Side-chain replacements in a nanobody against a Flavobacteriaceae thioredoxin

A helix-borne methionine lies at the centre of this site on thioredoxin from Flavobacteriaceae, beside a strand whose backbone is open to pairing. All structures and outcomes here come from computation, not experiment.

Target: MKKILFILLFTVFTSINGIAQGLTWHTNMDEAFDIAAKEEKPLMLFFTGSDWCGWCIKLQNEVFKTADFKKWAKDNVVLVELDYPKRTPQAQELKTQNYELQRMFNVRGYPTVFFANPQNMAEGKKNLNSLGSTGFVRGGAEKWLAVANNIIKK

Starting nanobody: QVQLQESGGGLVQPGGSLRLSCTASESFSKFRTFGWYRQISGKERELVARIIGPSMETDYSDSVKGRFTITRDNTKNTVYLQMNSLKRGDTAVYYCNAESTLKFWTLNIWGQGTQVTVSS

Numbering is sequential along each chain, not by an antibody scheme. Initially, the binder's CDR3 loop covers that methionine, target Met104, and pairs with the target strand from Lys126 to Ser130, while CDR1 meets target Asn106 and Arg108. Replacements are always in the binder, and the starting design is the first running best.

1. This candidate changes phenylalanine 104 to leucine, leucine 107 to isoleucine and isoleucine 109 to leucine. Phe104 pairs with target Lys126, Leu107 rests against target Met104, Phe105 and Leu128, and Ile109 grazes target Ser130. With these replacements, the binder is predicted to bind far less tightly. No reliable complex emerges, so contacts cannot identify the cause.

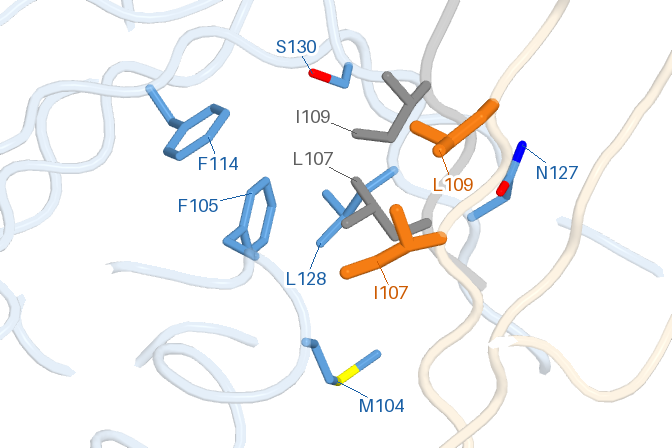
Leucine 107 to isoleucine and isoleucine 109 to leucine near target Met104, Phe105 and Ser130, with old side chains gray, new ones orange and target residues blue. Dashes in these pictures mark polar contacts in a single prediction; the text follows the consensus of the predictions, so the two can differ.

2. This candidate changes lysine 103 to arginine, threonine 106 to lysine and leucine 107 to isoleucine. Lys103 forms a salt bridge with target Glu100, Thr106 pairs with the target strand, and Leu107 occupies its hydrophobic patch. What these produce is much weaker predicted binding, again without a dependable pose. Both candidates so far contain Ile107, whose branching near the backbone may fit poorly, though it is never tested alone.

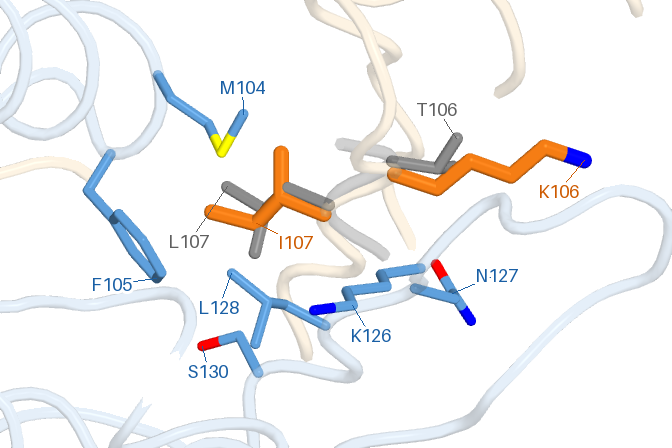
Leucine 107 to isoleucine and threonine 106 to lysine near target Met104, Lys126 and Leu128.

3. This candidate changes serine 100 to asparagine and threonine 106 to tyrosine. Ser100 brushes target Met104, and Thr106 pairs with target Lys126 and Leu128. For this variant, the modelled interface binds better, and it becomes the running best. Asn100 hydrogen-bonds to the Met104 backbone. Tyr106 keeps the pairing, lies against target Met121, Lys125 and Asn127, and hydrogen-bonds to Lys125. The longer reach of either side chain could explain the gain.

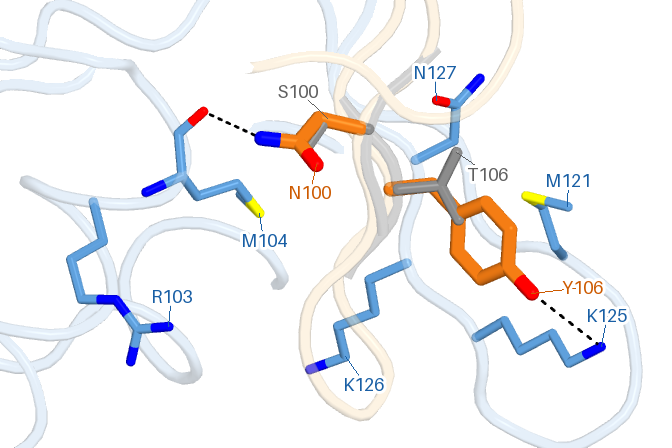
Threonine 106 to tyrosine and serine 100 to asparagine near target Met104, Met121 and Lys125.

4. This candidate changes lysine 30 to arginine and asparagine 108 to glutamine. Lys30 touches target Asn106 near the like-charged target Arg108, while binder Asn108 hydrogen-bonds to target Asn127 and pairs with Leu128 and Ser130. The predicted consequence is roughly preserved binding, and the running best stands. Arg30 hydrogen-bonds to Asn106, while Gln108 trades the Asn127 bond for contact with target Asn129. Gains and losses may cancel.

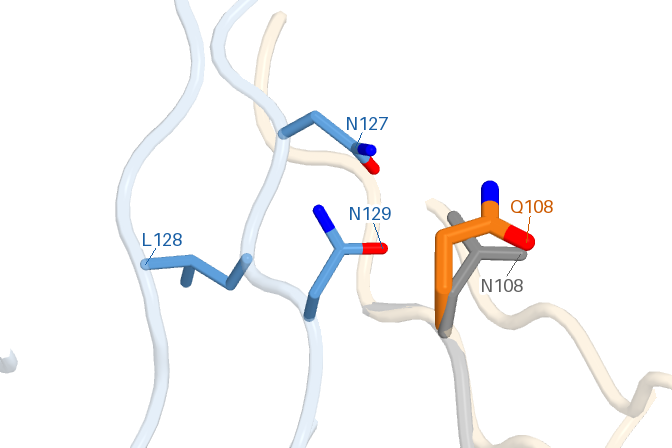
Asparagine 108 to glutamine beside target Asn127, Leu128 and Asn129.

5. This candidate changes leucine 102 to alanine, leucine 107 to tyrosine and asparagine 108 to phenylalanine. Leu102 touches target Glu100, Leu107 covers target Met104, Phe105 and Leu128, and Asn108 bonds to the target strand. Computed complex formation suffers a large loss, leaving no trustworthy pose. Tyrosine may crowd the space that leucine fills, but the other replacements could also be responsible.

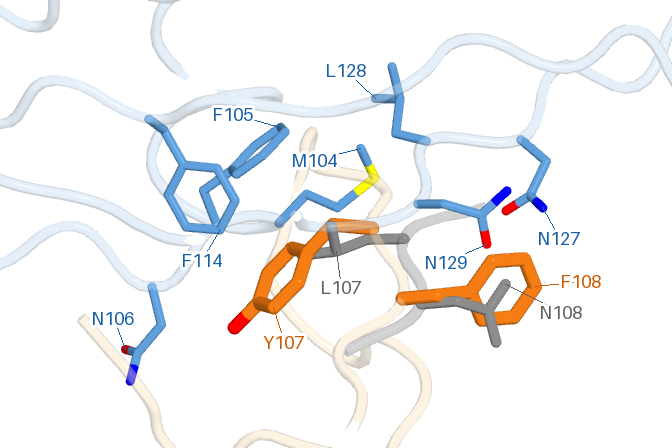
Leucine 107 to tyrosine and asparagine 108 to phenylalanine, laid onto the earlier pose near target Phe105, Asn127 and Leu128.

6. This candidate changes asparagine 100 to leucine, leucine 102 to histidine and asparagine 108 to arginine. The original residues meet the target's Met104 backbone, Glu100 and strand, respectively. With these replacements, the binder is expected to bind far less tightly. The complex cannot be modelled reliably. Leucine's side chain cannot supply the hydrogen bond that Asn100 makes, which is one possible cause.

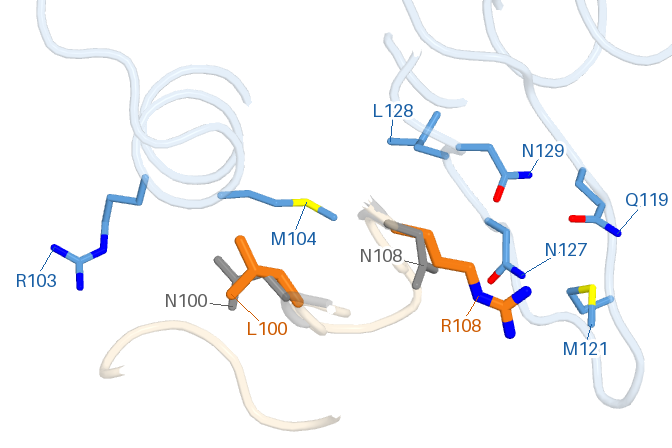
Asparagine 108 to arginine and asparagine 100 to leucine near target Met104, Asn127 and Asn129.

7. This candidate changes tryptophan 105 to leucine and asparagine 108 to tryptophan. Trp105 sits among target Met29, Asp30, Phe33, Met104, Lys126 and Leu128, and Asn108 hydrogen-bonds to target Asn127. What the pair produces is weaker predicted binding. Leu105 no longer reaches Met29 or Asp30, and Trp108 keeps the strand pairing but loses the Asn127 bond. The binder's salt bridge to target Glu100 also disappears. An underfilled pocket plausibly contributes.

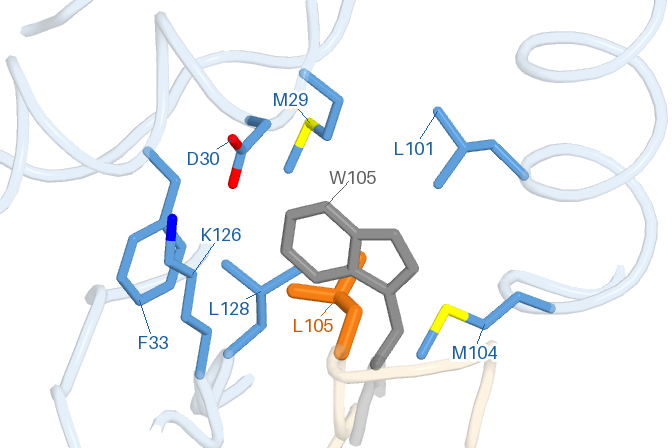
Tryptophan 105 to leucine among target Met29, Asp30, Phe33 and Met104.

8. This candidate changes tryptophan 105 to phenylalanine, tyrosine 106 to alanine and asparagine 108 to glutamine. Trp105 fills the pocket, Tyr106 lies over target Met121, Lys125 and Asn127, and Asn108 bonds to the strand. For this variant, the modelled interface binds better, and all three replacements enter the running best. Phe105 reaches the same target residues as tryptophan, suggesting that a smaller aromatic suffices. Ala106 retains the pairing and touches Lys125, so the tyrosine ring seems dispensable. Gln108 hydrogen-bonds to Asn127 and touches target Asn129, and binder Glu99 gains a salt bridge to Lys125.

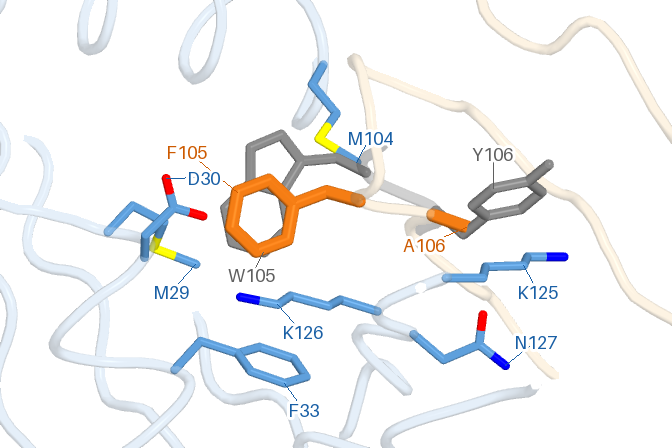
Tryptophan 105 to phenylalanine and tyrosine 106 to alanine near target Phe33, Met104 and Lys125.

9. This candidate changes leucine 102 to threonine and phenylalanine 104 to aspartate. Leu102 touches target Glu100, Leu101 and Met104, and Phe104 pairs with target Lys126. The predicted consequence is strengthened binding, making this the running best. Thr102 still touches Glu100 and Met104 and adds a backbone hydrogen bond to target Lys125. Asp104 keeps the pairing despite approaching the like-charged target Asp30. Binder Lys30 and Gln1 gain backbone bonds to target Asn106 and Ser133, respectively, so the binder may be seated better overall.

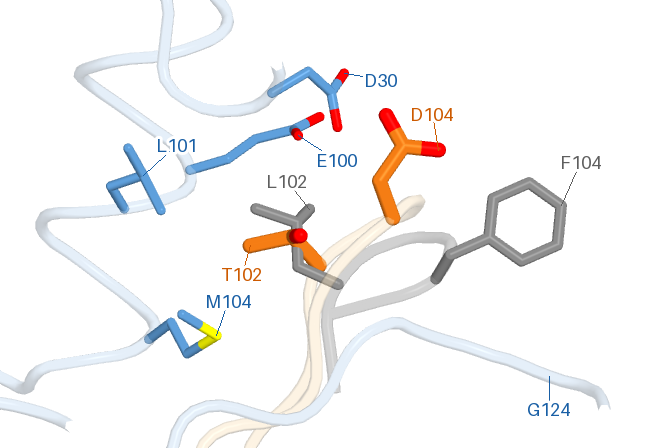
Leucine 102 to threonine and phenylalanine 104 to aspartate near target Asp30, Glu100 and Met104.

10. This candidate changes lysine 30 to arginine and arginine 32 to asparagine. Lys30 makes a backbone hydrogen bond to target Asn106, while Arg32 has no lasting target contact. Computed complex formation shows a large loss. Arg30 touches Asn106 without that bond, and Asn32 stays clear of the target. Since Arg30 is tolerated in candidate 4, Arg32 may have an indirect role in supporting the loops.

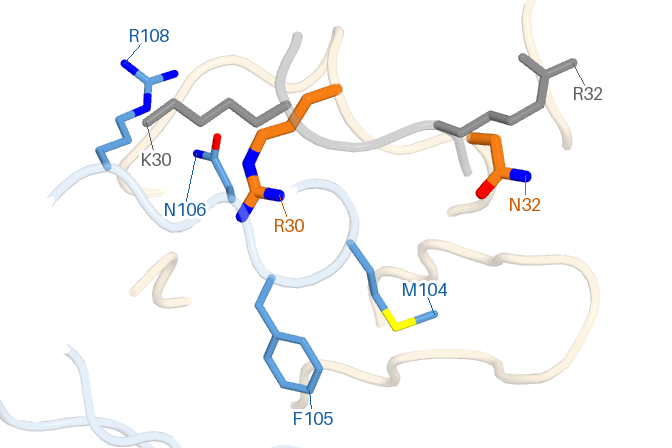
Lysine 30 to arginine and arginine 32 to asparagine near target Asn106 and Arg108.

11. This candidate changes asparagine 100 to threonine, threonine 101 to proline and aspartate 104 to proline. The original residues meet target Met104, Lys125 and Lys126, respectively. With these replacements, the binder is predicted to bind far less tightly. Thr100 loses the Met104 hydrogen bond and Pro101 leaves Lys125, although Pro104 still pairs with Lys126. The missing bond or proline's constraint on the loop could be responsible.

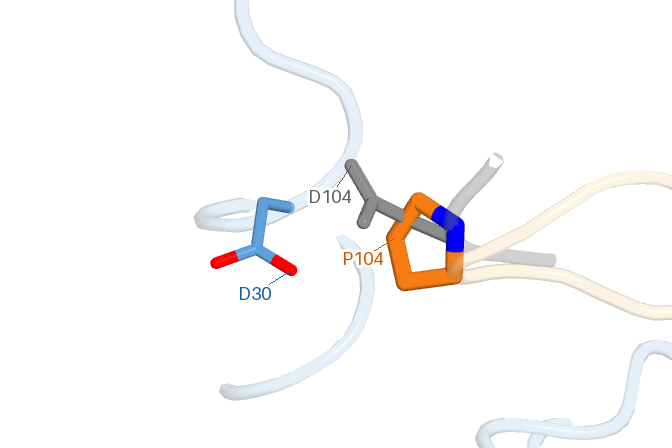
Aspartate 104 to proline beside target Asp30.

12. This candidate changes phenylalanine 31 to glutamine, asparagine 100 to tyrosine and phenylalanine 105 to glutamate. Phe31 skims target Asn106, Asn100 bonds to target Met104, and binder Phe105 fills the pocket. What these produce is much weaker predicted binding, with no credible pose. Burying a carboxylate among hydrophobic residues near target Asp30 is a likely, though not isolated, cause.

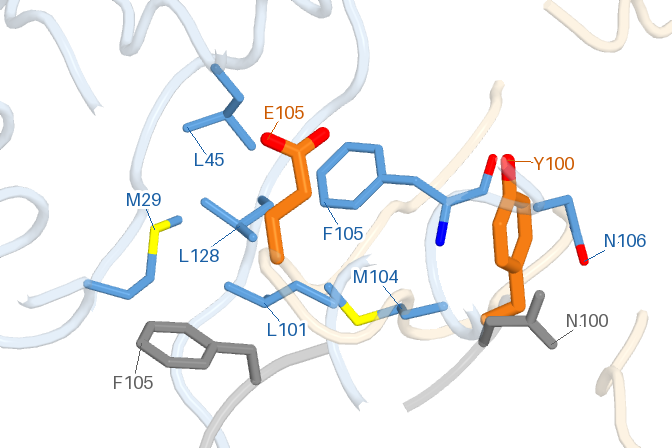
Phenylalanine 105 to glutamate and asparagine 100 to tyrosine, laid onto the earlier pose near target Met29, Met104 and Leu128.

13. This candidate changes lysine 30 to arginine and glutamate 99 to alanine. Lys30 bonds to target Asn106, and Glu99 has no persistent target contact. For this variant, the modelled interface binds much worse. Arg30 reproduces lysine's contacts and Ala99 makes none, while binder Gln1 loses target Phe114 and Ser133. These contacts do not readily explain so large a drop.

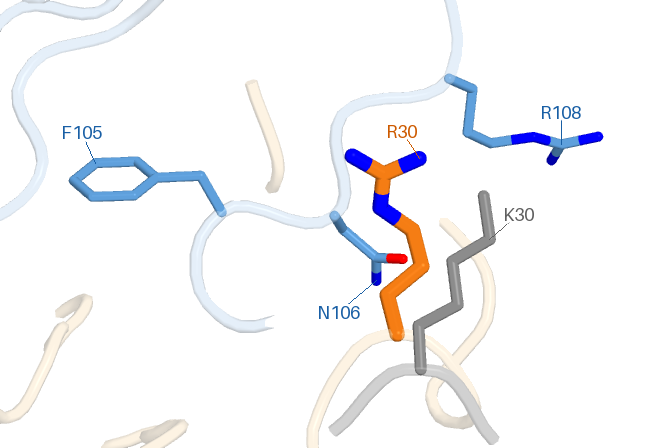
Lysine 30 to arginine beside target Phe105, Asn106 and Arg108.

14. This candidate changes phenylalanine 31 to leucine, alanine 106 to isoleucine and glutamine 108 to asparagine. Phe31 grazes target Asn106, while Ala106 and Gln108 pair with the target strand. The predicted consequence is greatly weakened binding. The pairing survives, but Leu31 leaves the target, and binder Gln1 and Lys30 lose their backbone bonds. Bulk at binder position 106 is an unlikely sole explanation, since tyrosine fits there earlier.

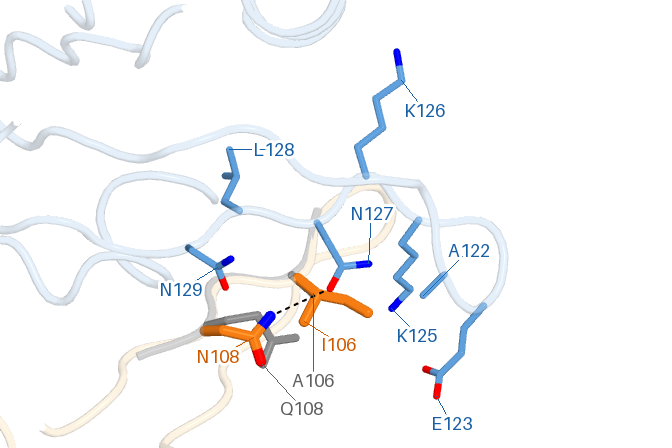
Alanine 106 to isoleucine and glutamine 108 to asparagine along target Lys125 to Asn129.

15. This candidate changes lysine 30 to isoleucine and phenylalanine 31 to leucine. Lys30 bonds to target Asn106 near Arg108, and Phe31 lightly touches Asn106. Computed complex formation shows a loss. Ile30 removes the like-charge pairing but loses the bond, and Leu31 makes no stable contact. Leu31 also occurs in candidate 14, suggesting that phenylalanine helps to shape CDR1.

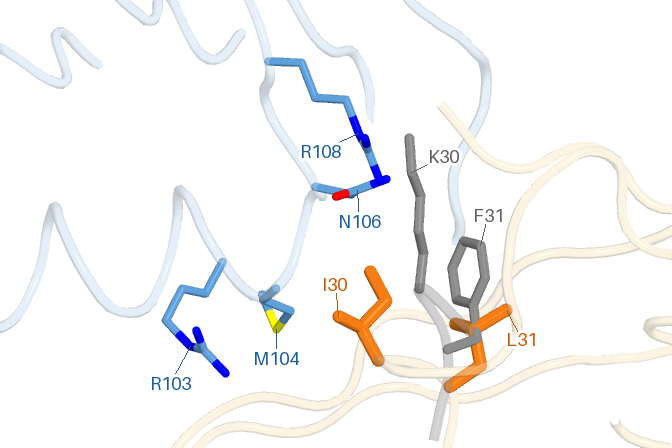
Lysine 30 to isoleucine and phenylalanine 31 to leucine near target Asn106 and Arg108.

The overall best is candidate 9, which carries Asn100, Thr102, Asp104, Phe105, Ala106 and Gln108. It is predicted to bind far better than the starting design, with a confidently modelled interface.

Final nanobody: QVQLQESGGGLVQPGGSLRLSCTASESFSKFRTFGWYRQISGKERELVARIIGPSMETDYSDSVKGRFTITRDNTKNTVYLQMNSLKRGDTAVYYCNAENTTKDFALQIWGQGTQVTVSS

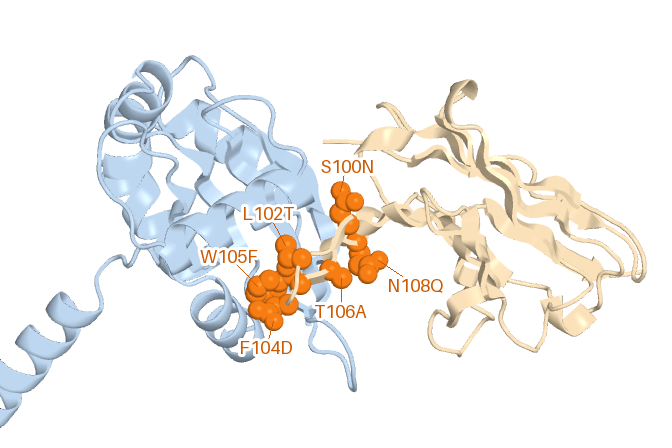
The final complex, with the target pale blue, the binder pale orange and side chains that differ from the start as orange spheres.

For this target, the predictions favor a CDR3 that pairs with the strand from Lys126 to Ser130 through binder positions 104, 106 and 108. Position 104 accepts phenylalanine or aspartate, 106 needs no more than alanine, and 108 suits an amide that can reach target Asn127. They favor an aromatic at binder 105 for the pocket around target Phe33, Met104 and Leu128, leucine at 107 beside it, asparagine at 100 to bond with the Met104 backbone, and threonine at 102. Because replacements always come in groups, these assignments remain inferences. Candidates fare worse with a smaller aliphatic or charged residue at binder 105, a substitute for Leu107 or Asn100, added prolines in CDR3, or changes to binder Phe31, Arg32 or Glu99, even though those last residues have little direct contact with the target.